The target is a nuclear pore complex subunit from Cytophagales, possibly a single domain: MYTAKGTESSPEIHLDFQKGLFRISGKSIPENPWEVYQPILDHLAEYQKAPISDTILEIELEFFNTSSSKMLLDIINELEKIHAANKSNVLIKWMYNDEDMMEVGEDFKYLLSVPFELINVS

The starting nanobody, numbered sequentially along its chain: QVQLQESGGGLVQAGGSLRLSCAASGTKYPAPRMGWYRQAPGKEREFVATIRVVGKAFYADSVKGRFTISRDNAKNTVYLQMNSLKPEDTAVYYCAVSPLFERGPSDEYQYWGQGTQVTVSS

In silico complex, binder last:
Amino acid sequence: MYTAKGTESSPEIHLDFQKGLFRISGKSIPENPWEVYQPILDHLAEYQKAPISDTILEIELEFFNTSSSKMLLDIINELEKIHAANKSNVLIKWMYNDEDMMEVGEDFKYLLSVPFELINVS
Amino acid sequence: QVQLQESGGGLVQAGGSLRLSCAASGTKYPAPRMGWYRQAPGKEREFVATIRVVGKAFYADSVKGRFTISRDNAKNTVYLQMNSLKPEDTAVYYCAVSPLFERGPSDEYQYWGQGTQVTVSS
Repeated sequence: MYTAKGTESSPEIHLDFQKGLFRISGKSIPENPWEVYQPILDHLAEYQKAPISDTILEIELEFFNTSSSKMLLDIINELEKIHAANKSNVLIKWMYNDEDMMEVGEDFKYLLSVPFELINVS
Repeated sequence: QVQLQESGGGLVQAGGSLRLSCAASGTKYPAPRMGWYRQAPGKEREFVATIRVVGKAFYADSVKGRFTISRDNAKNTVYLQMNSLKPEDTAVYYCAVSPLFERGPSDEYQYWGQGTQVTVSS
């Protein structure tokens, strides 16, 4: 289990490797996005060696900047590799509560091959 | 680094047509948003049209029904078909590209082309 507490500028992070349940939520405008997101990538490098049969990443962000977007795409790409290798059934859940965030999710889904679901949580 | 290559400007008589092109390179994914802005002599730069990677387009009121924005995601290229041109459309037209997603308080970087002159004679 890896966890990080959310702040006004960085998301709350929960990685439950035994259940294959990963969650990134809150706000993401960090001054140093590598400090926030690199630990997730490091854990995924170990997880991909022996992933659980079903892996879910939940993303529920109120807002995020371009540097966070780059890191999110890197994380999703690593999960896409696990999915494409048939090591785990991967699903990305994009959780939104307004039209602007729904449209961002549509654009992400369009660009990605991994199963990607848009979920209204408003 | 994002690079933009614009083409298609020129001189045309009122009622005529032109097609502008802008190819973006140096991105891992097709740009989430691509668009066109214009600046006439002595005026501020104004929005003309934008298109999302999923194909949804938005237009300034002054060009609706006359201009069509489109994109080729495989070539990461945006087009502006300008029909029924008027002398008021005379301006330098700028391609604008946002290479990453974002939402909310923003460190947004938008890349601009060098501009292409469109001159509509009466």

All structures and effects here are computed by comparing predicted interfaces, not measured.

## Trial 1: F58Y and F101V

Binder F58 in CDR2 has no steady contact, while F101 in CDR3 rests against target V104, D107, F108 and L111. What do F58Y and F101V do together?

They are predicted to boost binding, and the result becomes the parent sequence for further swaps. Y58 hydrogen-bonds to target E103, and V101 keeps the old contacts except L111. Either the added hydroxyl or the smaller hydrophobic side chain could be responsible.

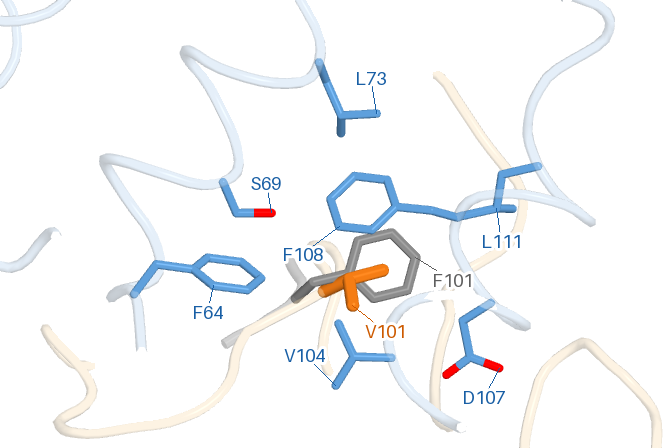
F101V near target V104, D107 and F108, with the old side chain gray, the new one orange and target residues blue. Dashes in these pictures mark polar contacts in a single prediction; the text goes by what most predictions agree on, which may be fewer bonds.

## Trial 2: P32Y and L100Y

In CDR1, P32 grazes target D107 and L111; in CDR3, L100 lies against target T66 and K70. Is there room for P32Y and L100Y?

Computed binding goes down sharply, and both are dropped. Y32 packs against target D107 and Y100 adds L73, but binder K56 and Y58 lose target E103. The extra bulk may displace neighboring loops.

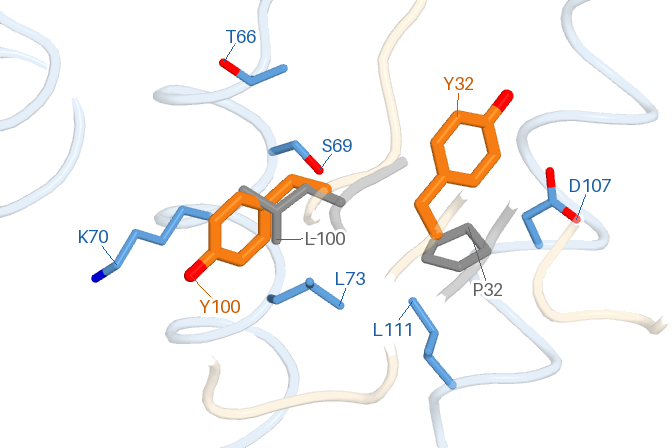
L100Y and P32Y with target T66, K70, L73 and D107.

## Trial 3: V54T and V101F

Binder V54 in CDR2 touches target Y110, and V101 meets target V104, D107 and F108. How do V54T and V101F fare?

The pair ranks lower than the parent sequence. T54 keeps its contact, but F101 now packs only against target F64 and V104 and loses the backbone hydrogen bond to S69. The ring may fit less well, though neither swap is tested alone.

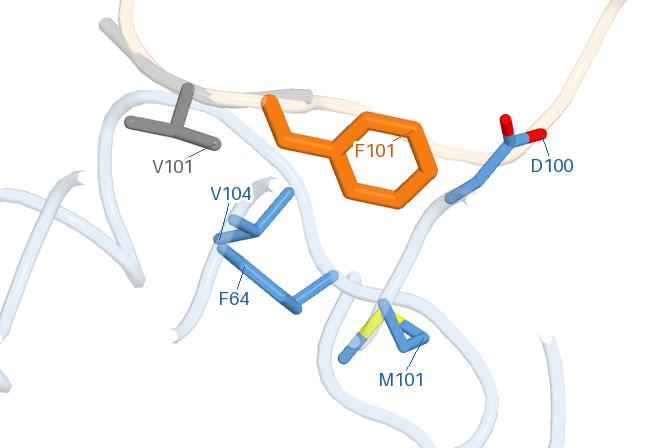
V101F near target F64 and V104, with the old binder overlaid on the new pose.

## Trial 4: P30V and V101N

P30 in CDR1 brushes target L111, while binder V101 occupies the patch around target V104 and F108. What follows from P30V and V101N?

This design is predicted to bind more weakly and is set aside. V30 settles against target L111, but N101 only skims F64 and V104. A polar amide probably suits this greasy patch poorly.

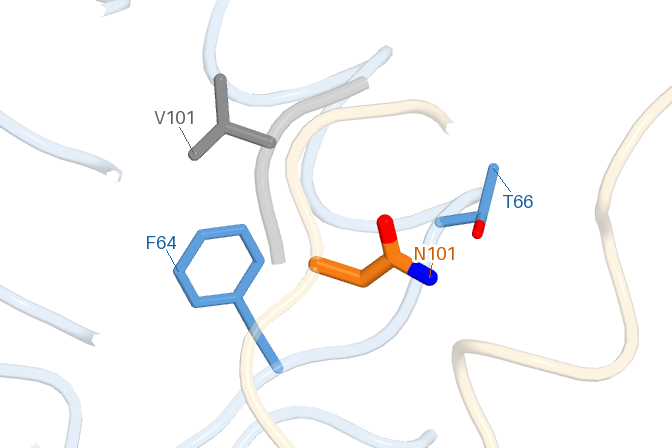
V101N near target F64 and T66, with the old binder overlaid on the new pose.

## Trial 5: Y29F and P32G

Y29 in CDR1 leans on target L73 and L111, and binder P32 lightly touches D107 and L111. What happens when Y29F and P32G trim them?

The swaps are predicted to diminish binding, so neither stays. F29 retains only target L73, and G32 has no lasting contact. Glycine may loosen the loop, or the missing hydroxyl may have helped position the ring.

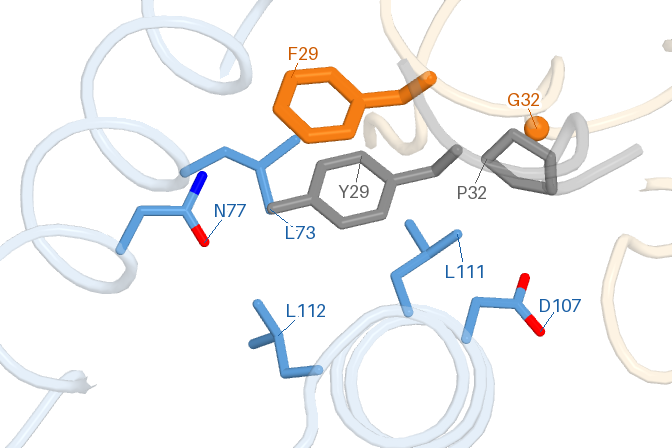
Y29F and P32G with target L73, N77, D107 and L111.

## Trial 6: R52Q and R103Y

R52 in CDR2 forms salt bridges with target E103, E106 and D107. R103 in CDR3 pairs with target D98 and lies along F63, M101 and V104. What if R52Q and R103Y remove both charges?

Computed binding goes down, and the parent sequence stands. Q52 makes just a hydrogen bond to target D107, whereas Y103 packs broadly and hydrogen-bonds to D98. Lost charge pairing at either site could explain the drop.

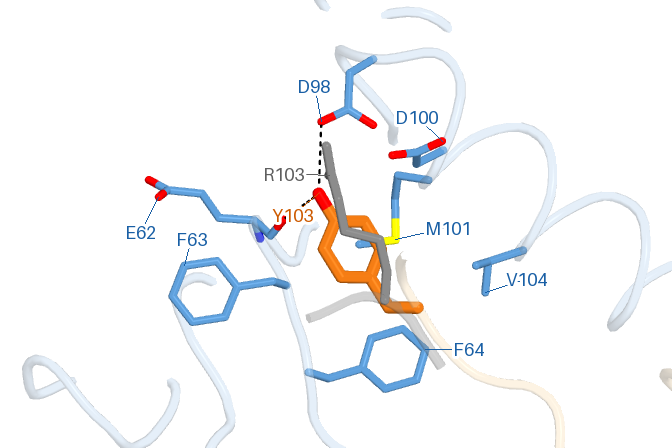
R103Y among target F63, F64, D98, M101 and V104.

## Trial 7: G104S and S106N

In CDR3, G104 grazes target F63 and F64, and S106 grazes target T66. Do G104S and S106N matter?

They are predicted to be tolerated, with no gain, and are not kept. S104 makes only glancing contact and N106 has no steady partner, suggesting that these positions contribute little.

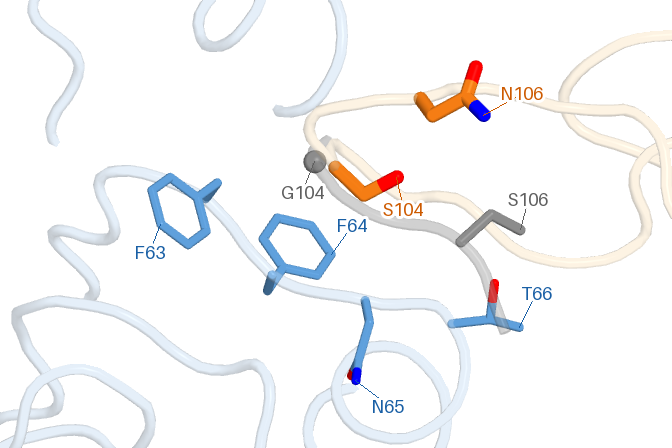
G104S and S106N beside target F63, F64, N65 and T66.

## Trial 8: R52T

Binder R52 reaches target E103, E106 and D107, an acidic cluster on one helix. What does R52T do alone?

It is predicted to be damaging, so arginine stays. T52 scarcely reaches target D107. Threonine seems too short, and lacks the charge, to engage the cluster, and a new salt bridge from binder K56 to target E106 does not compensate.

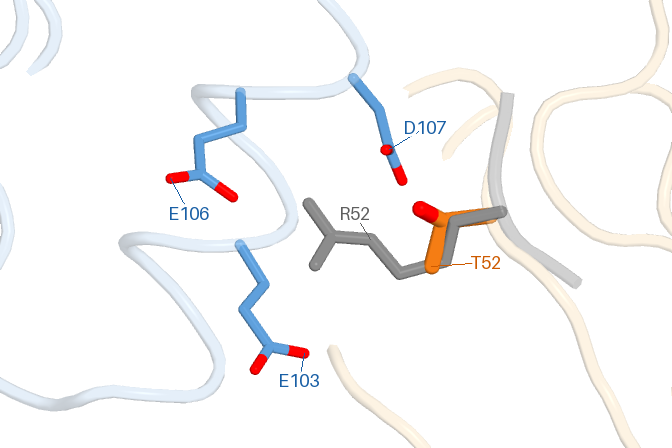
R52T facing target E103, E106 and D107.

## Trial 9: Y58H

Binder Y58 hydrogen-bonds to target E103. How does the design respond to Y58H?

Computed binding is about the same, and the parent sequence keeps tyrosine. H58 has no steady contact, so the bond appears dispensable. This hints that F101V mattered more in trial 1.

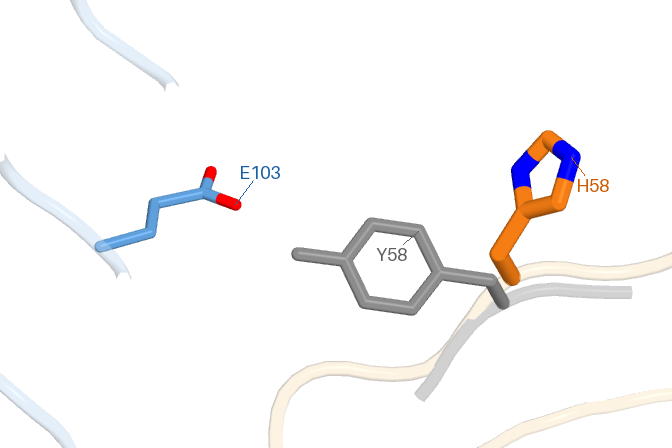
Y58H near target E103.

## Trial 10: R52M and E102S

Binder R52 engages the acidic cluster, while E102 in CDR3 touches and hydrogen-bonds to target T66. Where do R52M and E102S leave the design?

It ranks lower and is discarded. S102 touches target N65 and T66 without those hydrogen bonds, and M52 only brushes D107. Methionine offers length without charge, a likely cost, although E102S may contribute.

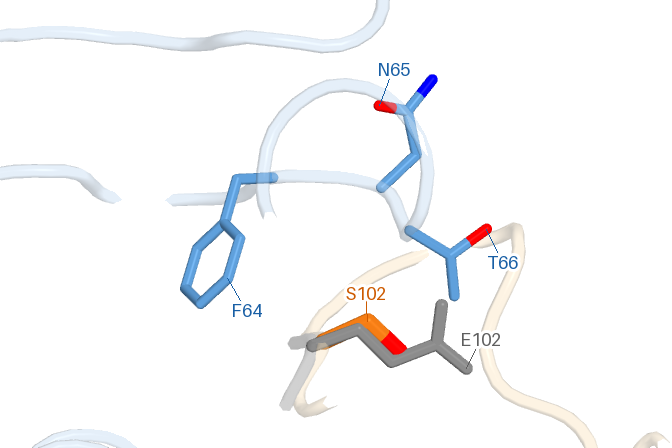
E102S beside target F64, N65 and T66.

## Trial 11: R103Y

Binder R103 bridges to target D98 and rests on F63, M101 and V104. What does R103Y do with binder R52 intact?

The swap is predicted to be advantageous and joins the parent sequence. Y103 gives up the salt bridge but covers target F63, F64, D100, M101 and V104, a largely hydrophobic surface that probably prefers a ring. The loss in trial 6 therefore points to R52Q.

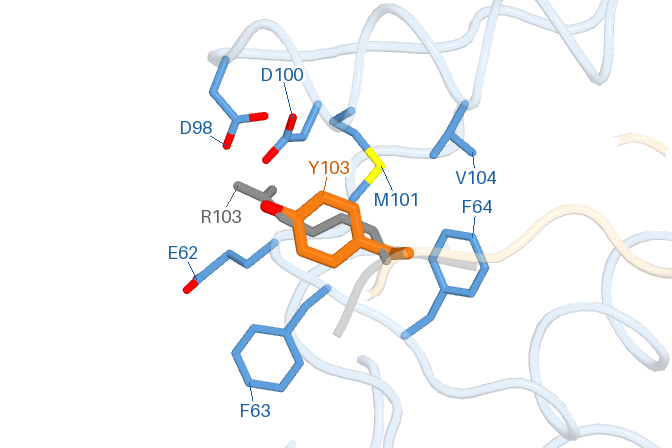
R103Y with target F63, F64, D100, M101 and V104.

## Trial 12: K28R

K28 in CDR1 makes faint contact with target N77. Does K28R change anything?

The design ranks about level with the parent sequence, which keeps lysine. R28 hydrogen-bonds to target N77, and binder Y29 to target E80. Such bonds may merely replace bonds to water.

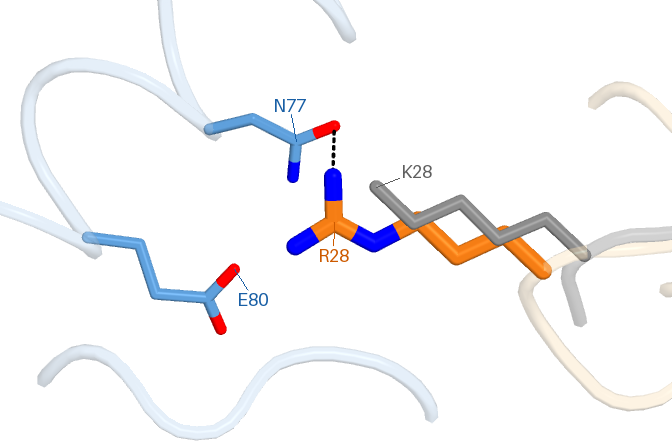
K28R near target N77 and E80.

## Trial 13: R52S and V101I

Binder R52 holds the acidic cluster, and V101 sits against target V104, D107 and F108. What comes of R52S with V101I?

This variant is predicted to bind far more weakly and is dropped. I101 trades target V104 for F64 and L111, while S52 hardly reaches D107. The lost salt bridges are a likely cause, though isoleucine may add to the cost.

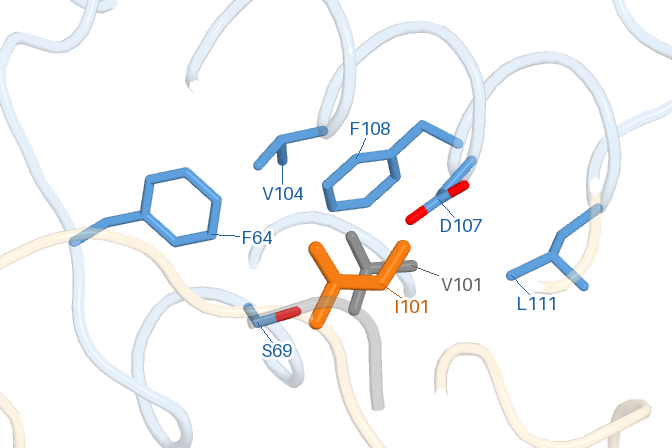
V101I among target F64, V104, D107, F108 and L111.

## Trial 14: E102L and E108D

In CDR3, E102 hydrogen-bonds to target T66, and E108 has no steady partner. How do E102L and E108D compare?

Computed binding goes up, and both enter the parent sequence. D108 takes over the bond to target T66, while L102 lightly touches T66 and V104. Elsewhere, binder P32, R52 and K56 gain contacts with target L111, D107 and E99, respectively. Removing a negative charge near an acidic surface may help, but the swaps cannot be credited separately.

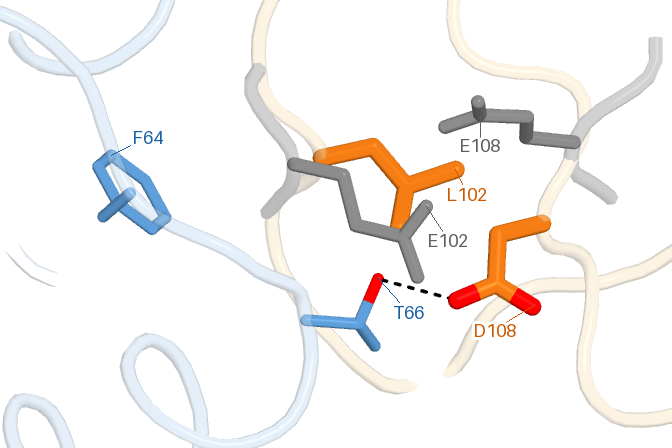
E102L and E108D near target F64 and T66.

## Trial 15: R52K

Binder R52 pairs with target E103, E106 and D107 and hydrogen-bonds to the E103 backbone. What about R52K, which preserves the charge?

It is predicted to diminish binding, so arginine remains. K52 still bridges to target E103 and D107 but loses E106, the backbone bond and the packing. Arginine's broad guanidinium group apparently supplies more than charge alone.

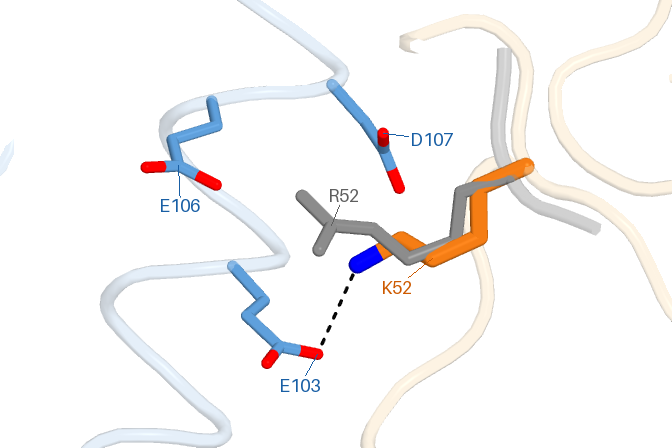
R52K facing target E103, E106 and D107.

## What the predictions favor

The best design carries F58Y, F101V, E102L, R103Y and E108D, has a confidently predicted interface and ranks far higher than the start: QVQLQESGGGLVQAGGSLRLSCAASGTKYPAPRMGWYRQAPGKEREFVATIRVVGKAYYADSVKGRFTISRDNAKNTVYLQMNSLKPEDTAVYYCAVSPLVLYGPSDDYQYWGQGTQVTVSS

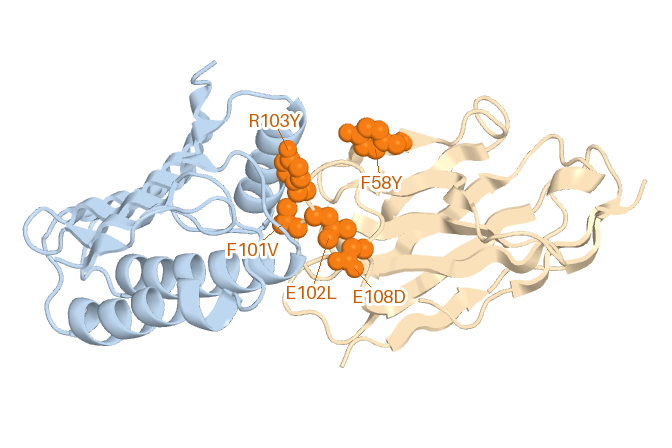
The final complex, with the target pale blue, the binder pale orange and side chains that differ from the start as orange spheres.

The predictions favor arginine at binder position 52, facing target E103, E106 and D107; every design replacing it ranks lower. In CDR3, they favor tyrosine at 103 over the target's F63, F64 and M101 patch. Less certainly, since the swaps came in pairs, they favor compact, hydrophobic valine at 101, and leucine at 102 with aspartate at 108. Binder Y29, P32, V53 and V54 add packing across target L73, Y110 and L111.

The results argue against paired tyrosines at binder positions 32 and 100, against trimming Y29 and P32 together, and tentatively against a polar residue at 101. Extra hydrogen bonds from positions 28 and 58 bring little predicted benefit.